# Mutations in a nanobody designed against an Ornithinimicrobium DUF4760 domain-containing protein

The binder, a nanobody, covers a largely helical surface of the target, a DUF4760 domain-containing protein from Ornithinimicrobium. This surface combines a basic stretch, a hydrophobic patch and a cluster of acidic and aromatic residues. Binding was never measured, and all structures and outcomes here are computed predictions.

Target sequence: MVLGMLLTMEWIDGVLTFVNLGLAGLVGYVASGRRARQSEARAARSAAVTELRVALRALRDVARRWGRSPGVLDEDVRAAVTEWDQVLELHRHRLPHEMSAALRSVRSAAGEVFGISVLAYVLPQFEEAPLVERDETWQDLLVEYVGYVLAHLGRWGDGDHRAGSDVLDFDRWRQRRSAACGEAS

Starting binder: QVQLVESGGGVVQPGRSLRLSCAASGSISSFDHSGWYRQAPGKQRELVASIFSRSGGPNYADSVKGRFTISRDNSKNTMYLQMNSLKPEDTAVYYCYALNMVDSDSDGDEADLYWGQGTQVTVSS

Structure prediction before any mutation:
């Protein structure tokens, strides 16, 4: 009777020791997995900022040169916007709300400046639409706005959290720009 | 959700005119781009005319340039297609569309594209 109870207690202690070692291993595994996911998330954000800035600089260069000397081909315009669409779609969910909205508004502004067919990556039904007649005023607004967004994205990437929340989309930026310059419509 | 309703289609003789209307339920003022597509029997849809909300500059397919005029009245949430000098090859179902390139905060696509149900235009002698 007592020996059987002692053997049962030793089995219980062995099971509790095994469970505790298993729980300690599980806690270490979970903590290791959490740190790996956090490091991967930071690397993904850094890559997102880098890729977004590269694509935006390429888009700004094309927008600046379109219809000018030395110019770019219509194919170069479509390629730059297509690259922007791909990079934006891949990364936009990693950004603060206002930054994501500003970056999406660059897509809309490019469609307006160049024509809807530059957005054929996300809107394939418009692939055959012609480019619009160039409007130098709208072209220059796009170039300036991309520069504005590039500056905010760079500041946010450098740790300025306000740059990610005080960035304006294209419409609000134009309104503020117009008011600061005293332009009447 | 935005709904688009076309009206003004019908049967007319060559050389006559029609005016199509596209009334939006909800706010049309937030759309970046809108216009008209058409589809003839056995053919793919083709862009007829479009207009951007900010610049207001219209764009036309070559086949309709000089004959058709697109316009918007944002106060009435309505877009129009004035079709003059109609030809038999203009016979099609005409669809209006509206496009917003800025999506909501959902996990959806960057663009919201809405189509009307279509209105029939028949040009026959």
């Amino acid at each position: 009777m007592v020996l059987g109870m002692l053997l049962t207690m030793e089995w219980i202690d062995g099971v509790l020791t095994f469970v505790n070692l298993g729980l300690a291993g599980l806690v270490g595994y979970v903590a290791s997995g959490r740190r790996a996911r956090q490091s991967e998330a930071r690397a993904a954000r850094s890559a997102a900022v880098t890729e977004l800035r590269v694509a935006l600089r390429a888009l700004r260069d094309v927008a600046r040169r379109w219809g000018r000397s030395p110019g770019v081909l219509d194919e170069d315009v479509r390629a730059a916007v297509t690259e922007w669409d791909q990079v934006l779609e891949l990364h936009r969910h990693r950004l603060p709300h206002e930054m994501s909205a500003a970056l999406r508004s660059v897509r809309s502004a490019a469609g307006e400046v160049f024509g809807i067919s530059v957005l054929a990556y996300v809107l394939p039904q418009f692939e055959e639409a012609p480019l619009v007649e160039r409007d130098e005023t709208w072209q220059d607004l796009l170039v300036e706005y991309v520069g504005y967004v590039l500056a905010h994205l760079g500041r946010w990437g450098d740790g300025d959290h306000r740059a990610g929340s005080d960035v304006l989309d294209f419409d609000r930026w134009r309104q503020r720009r117009s008011a600061a310059c005293g332009e009447a419509s | 959700q935005v709904q688009l309703v076309e009206s003004g289609g019908g049967v007319v003789q060559p050389g006559r005119s029609l005016r199509l209307s596209c009334a939006a339920s909800g706010s049309i003022s937030s759309f970046d781009h809108s216009g008209w597509y058409r589809q003839a029997p056995g053919k793919q849809r083709e862009l007829v005319a479009s207009i951007f909300s900010r610049s207001g500059g219209p764009n036309y397919a070559d086949s309709v340039k000089g004959r058709f005029t697109i316009s918007r009245d944002n106060s009435k949430n309505t877009m129009y297609l004035q079709m003059n000098s109609l030809k038999p090859e203009d016979t099609a179902v005409y669809y209006c569309y509206a496009l917003n390139m800025v999506d909501s905060d959902s996990d959806g696509d960057e663009a919201d594209l809405y189509w009307g149900q279509g209105t029939q235009v028949t040009v026959s002698s």

Residues are numbered sequentially along each chain, without an antibody numbering scheme. Initially, CDR2 lies against target E112, W138 and D171, while CDR3 reaches target R92 and R107 and joins CDR1 and the framework in covering target I116, L119, L123 and F126. All mutations are in the binder. Each candidate is made from, and compared with, the best design so far.

(1) D105N+E110G removes two acidic side chains from CDR3. D105 grazes target H97 and R104, and E110 forms salt bridges with target R92 and R107. Applied to this binder, the pair yields about the same predicted affinity and is not kept. N105 has no stable contact and G110 only brushes target R107, so the salt bridges appear dispensable, perhaps because they are exposed to water.

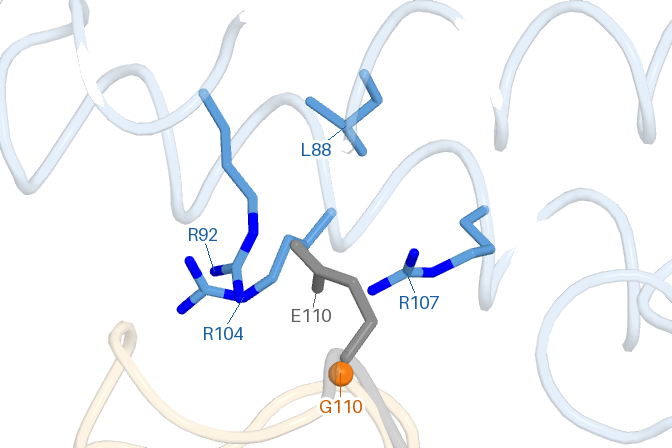
E110G near target R92, R104 and R107, with the old side chain gray, the new one orange and target residues blue. The close-ups each come from a single predicted structure, whose polar contacts are dashed; some don't hold up in repeat predictions, and the text doesn't count them.

(2) S55F+D107N alters CDR2 S55, which hydrogen-bonds to target E112 through backbone and side chain and rests against target W138, and CDR3 D107, which has no stable contact. Predicted recognition of the target is far poorer, and the candidate is dropped. The model cannot place it reliably. Phenylalanine lacks the hydroxyl and may crowd the site, although D107N could contribute.

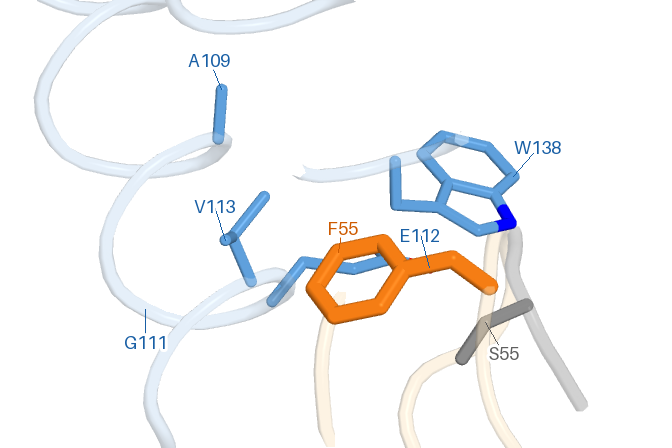
S55F, laid onto the earlier pose, near target E112, V113 and W138.

(3) F52L+D103R changes CDR2 F52, which lies against target G111, E112 and G115, and CDR3 D103, which grazes target R104. Per the model, the pair probably leaves affinity about unchanged, and it is not kept. L52 contacts target E112 and V132, while R103 finds no lasting partner. An aliphatic side chain seems an adequate substitute for the ring at 52.

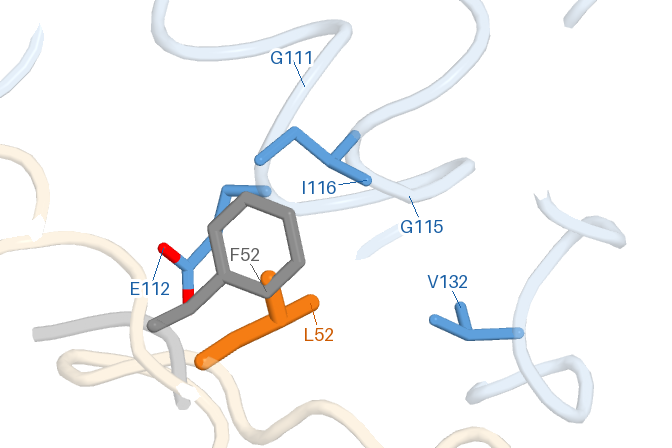
F52L near target G111, E112, G115 and V132.

(4) H33F+G57R replaces CDR1 H33, which touches target I116, and CDR2 G57, which has no stable contact. The pair yields a binder predicted to be tighter and becomes the best design so far. F33 covers target G111, I116 and L119. R57 forms a salt bridge with target D135 and hydrogen bonds to the backbone of target E112 and E133. A nonpolar ring suits the hydrophobic patch and a cation suits the acidic region, so either or both may account for the gain.

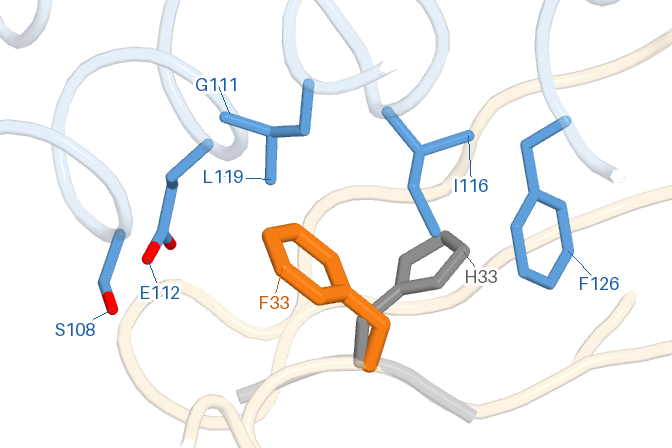
H33F near target G111, I116 and L119.

(5) R54V+Y97R affects CDR2 R54, which forms salt bridges with target E112 and D171 and lies against target W138 and F170, and CDR3 Y97, which contacts target F126. Predicted recognition is far poorer, with no dependable binding orientation, and the candidate is discarded. Valine cannot make the salt bridges, and arginine at 97 would bring charge to a hydrophobic surface; either could be responsible.

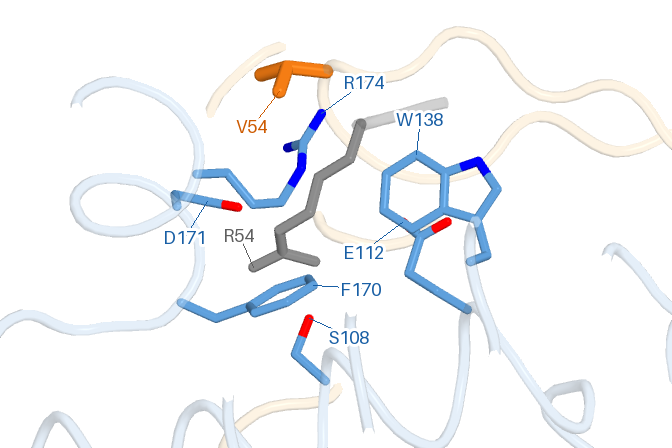
R54V near target E112, W138, F170 and D171.

(6) N59D+L99P changes CDR2 N59, which touches target V132, and CDR3 L99, which contacts target L123 and F126. Per the model, the pair probably lowers affinity, and it is not kept. D59 still touches target V132, but P99 has no stable contact. The binder shifts, and its framework loses contacts with target Q125 and A129. Proline may both remove hydrophobic packing and distort the base of CDR3.

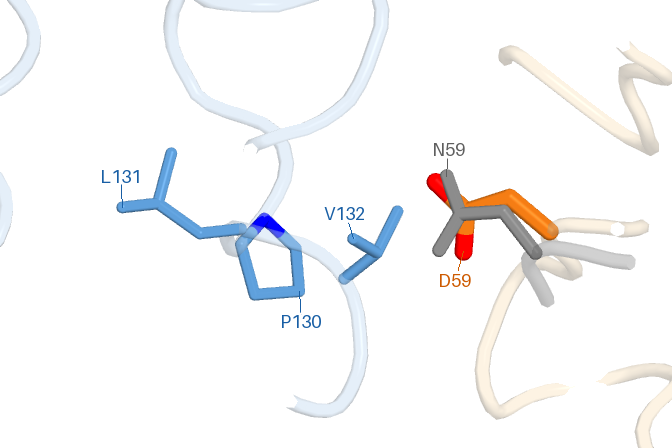
N59D near target P130, L131 and V132.

(7) F52Y+R57E alters two CDR2 residues: F52, now against target E112 and V132, and R57, the partner of target D135. The pair yields a binder predicted to be much looser and is dropped. No reliable complex emerges. Glutamate would face an acidic region and probably be repelled, though the added hydroxyl at 52 may also fit poorly.

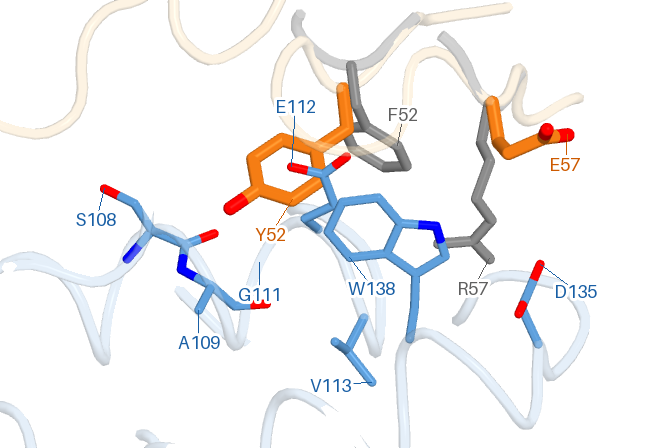
F52Y+R57E, laid onto the earlier pose, near target E112, D135 and W138.

(8) S55T+L99Y replaces S55, hydrogen-bonded to target E112, and L99, in contact with target L123 and F126. Predicted recognition is far poorer, and the candidate is set aside. Its placement on the target is uncertain. Threonine retains a hydroxyl, but both new side chains are bulkier, so crowding at either site is plausible.

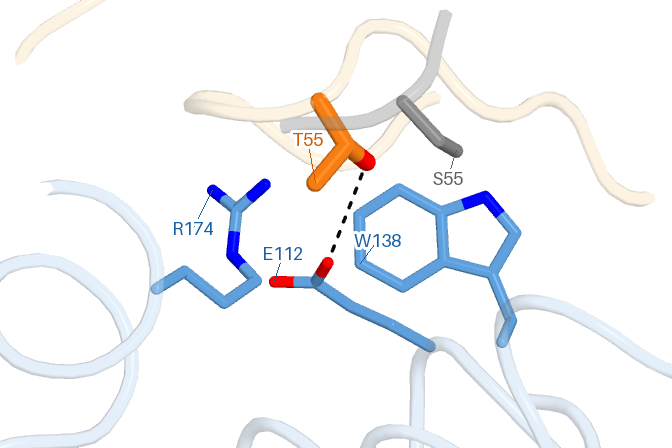
S55T near target E112, W138 and R174.

(9) F33L+R57H changes F33, which covers target G111, I116 and L119, and R57, which binds target D135 and nearby backbone. Per the model, the pair probably lowers affinity, and both original residues stay. L33 reaches only target I116. H57 hydrogen-bonds to target D135 and touches target W138, but lacks the salt bridge and backbone hydrogen bonds. Reduced coverage at 33 and reduced charge and reach at 57 may each contribute.

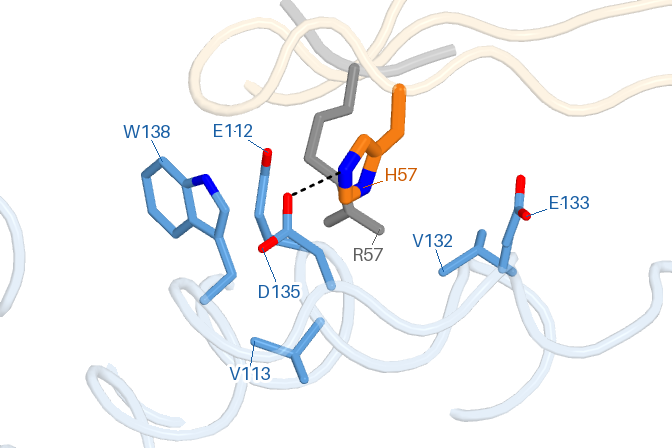
R57H near target E112, E133, D135 and W138.

(10) P58K replaces a CDR2 proline that has no stable target contact. It yields a binder predicted to be tighter and is carried forward. K58 has no stable contact either. Elsewhere, F33 trades target L119 for E112, and framework R45 gains packing with target F126 and a backbone hydrogen bond with target E127, while framework contacts with target Q125 and A129 are lost. The effect seems indirect, perhaps through a freer backbone or added positive charge.

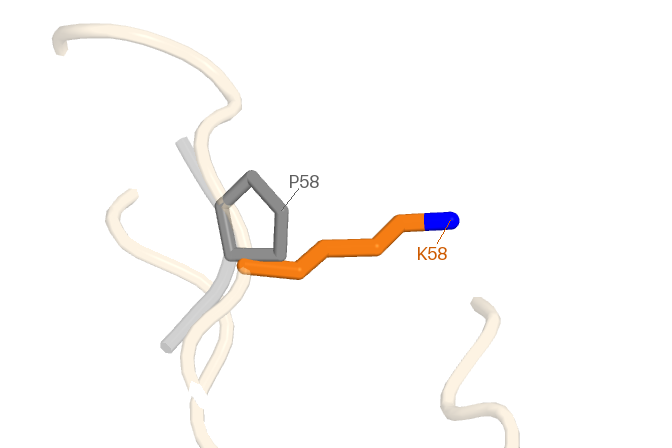
P58K, with no target residue close enough to be drawn.

(11) D109G removes a CDR3 aspartate that lies near the like charge of target E89. Predicted recognition is essentially intact, and the best design so far is unchanged. G109 makes no stable contact, and binder M101 loses its contact with target L119. Any repulsion relieved seems minor or is offset.

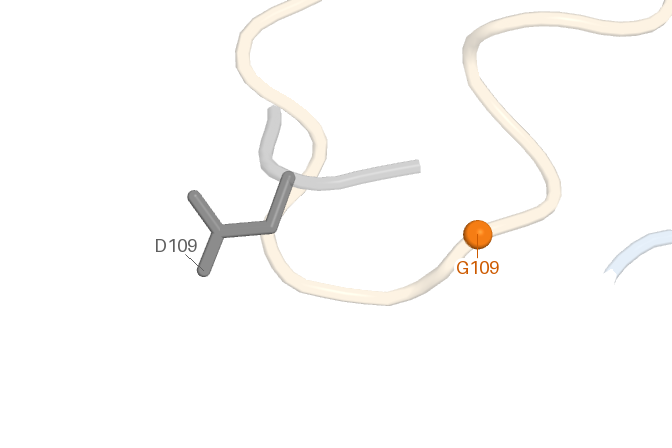
D109G, with the old binder laid onto the new pose and no target residue close enough to be drawn.

(12) V102G+D109G combines the removal of that aspartate with a change at CDR3 V102, which rests on target S105. Per the model, the pair probably boosts affinity, and both mutations are kept. The glycines only graze the target, but binder D103 now contacts target S105 and hydrogen-bonds to target S108, and the backbone of binder D105 bonds to target R104. R54 loses its salt bridge with target E112. Since D109G alone has little effect, V102G is implicated, alone or in combination, perhaps by letting the loop settle along the helix.

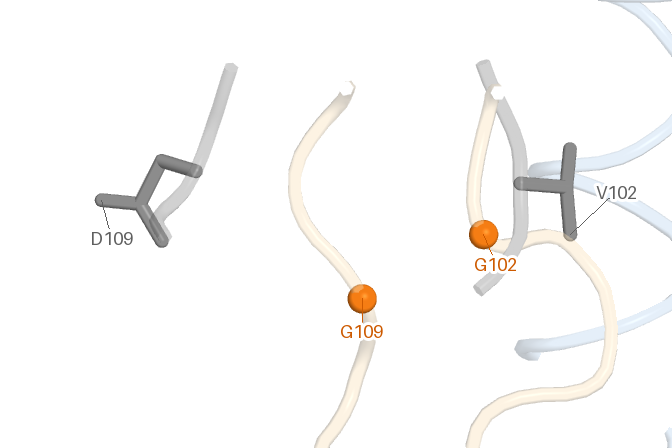
V102G+D109G, with the old binder laid onto the new pose and no target residue close enough to be drawn.

(13) F33Q replaces the ring lying against target G111, E112 and I116. It yields a binder predicted to be much looser and is dropped. Q33 only brushes target I116, and binder L47 and Y97 lose contact with that residue. New backbone hydrogen bonds from CDR3 do not compensate. This single mutation suggests that the ring supports a wider hydrophobic cluster, which a polar amide cannot maintain.

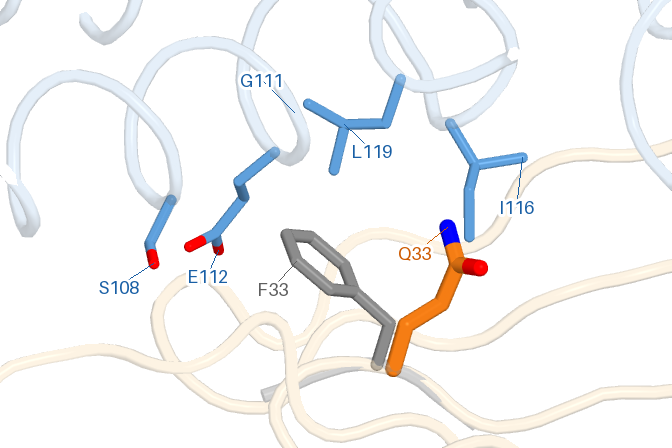
F33Q near target G111, E112 and I116.

(14) D32S+F33T changes CDR1 D32, which now has no stable contact, and F33, again against target G111, E112 and I116. Predicted recognition is far poorer, and the candidate is discarded. S32 gains no contact, T33 only grazes target I116, and binder L47 loses target F126. Loss of the ring is the likely cause, as with F33Q, although D32S is not tested separately.

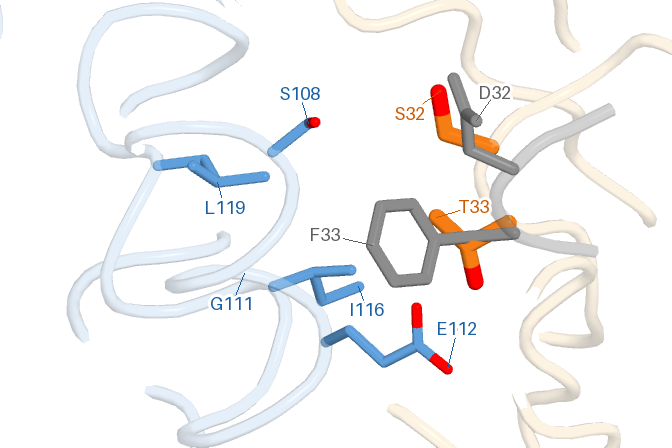
D32S+F33T near target S108, G111, E112 and I116.

(15) L99A+G108N alters CDR3 L99, now only lightly touching target I116 and L119, and G108, whose backbone hydrogen-bonds to target R92. Per the model, the pair probably lowers affinity sharply, and it is not kept. N108 retains that bond and A99 grazes target L123, while R54 loses packing with target E112 and W138. Local contacts do not explain so large an effect; leucine or glycine may be needed for the shape of the loop.

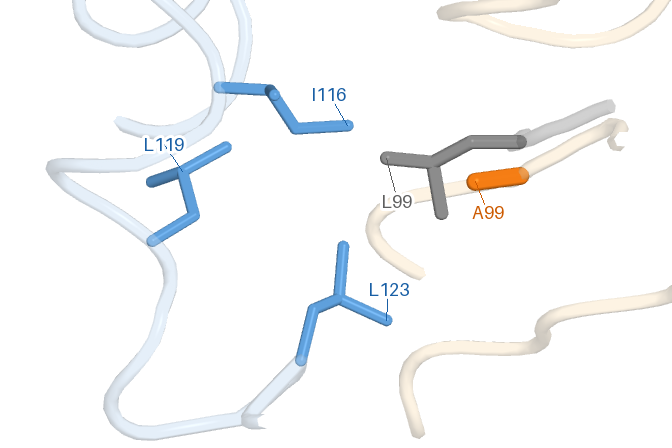
L99A near target I116, L119 and L123.

(16) S53V+S106D replaces CDR2 S53, which grazes target E112, and CDR3 S106, which grazes target H97. The pair yields a binder predicted to be looser and is dropped. D106 now rests on target H97, while V53 has no stable contact. F52 loses target V132 and R54 loses packing with target E112 and W138, suggesting that the branched valine disturbs its CDR2 neighbors.

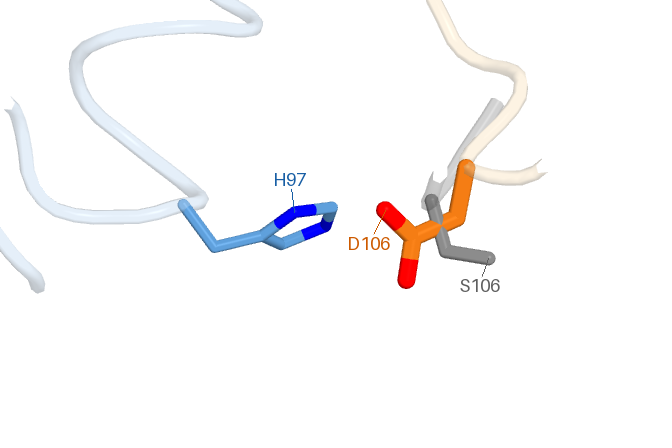
S106D near target H97.

(17) F52R+D107T changes F52, which contacts target E112, G115 and V132, and D107, which has no stable contact. Predicted recognition is poorer, and the candidate is not kept. T107 finds no partner. R52 forms salt bridges with target E112 and D171 but lies near target R174, and R54 loses packing with target E112, W138 and F170. The two binder arginines may compete for one site.

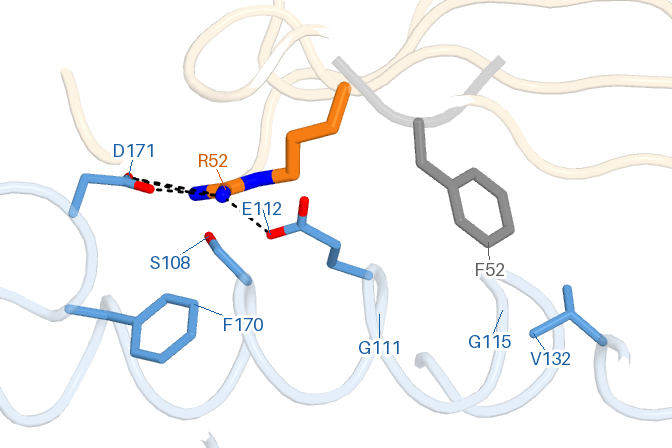
F52R near target E112, G115, V132 and D171.

The best design overall is candidate 12, which carries H33F+G57R+P58K+V102G+D109G. Its interface is modelled with confidence, and it is predicted to bind far better than the starting nanobody.

Final binder: QVQLVESGGGVVQPGRSLRLSCAASGSISSFDFSGWYRQAPGKQRELVASIFSRSGRKNYADSVKGRFTISRDNSKNTMYLQMNSLKPEDTAVYYCYALNMGDSDSDGGEADLYWGQGTQVTVSS

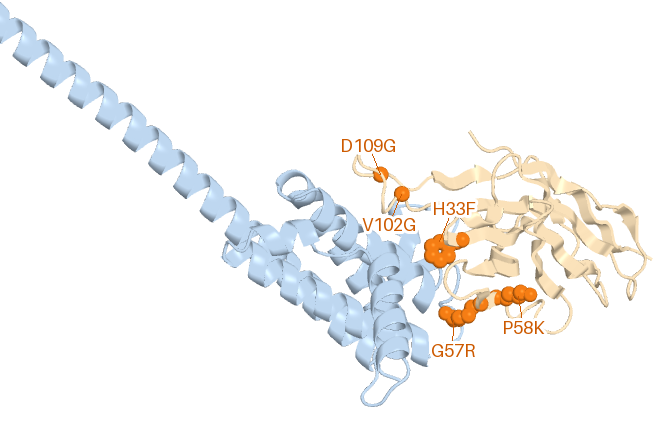
The final complex, with the target pale blue, the binder pale orange and side chains that differ from the start as orange spheres.

The predictions favor a binder that covers the hydrophobic patch around target I116 and F126. Phenylalanine at binder position 33 is the best-supported preference, with Y37, L47 and Y97 completing the cover and M101 and L113 reaching target L119 and L123. In CDR2, they favor a nonpolar residue at 52, a small serine at 55 bonded to target E112, and arginines at 54 and 57 facing target D171 and D135. These preferences come from paired mutations and are less certain. Lysine is preferred to proline at 58, despite making no direct contact.

In CDR3, the predictions favor retaining leucine at 99 and placing glycine at 102, tested only together with glycine at 109. The loop then hydrogen-bonds to target R92, R104 and S108, largely through its backbone. They disfavor polar replacements for F33 and, more tentatively, an acid at 57, extra bulk at 53 or 55, and a new arginine at 52 that may displace R54.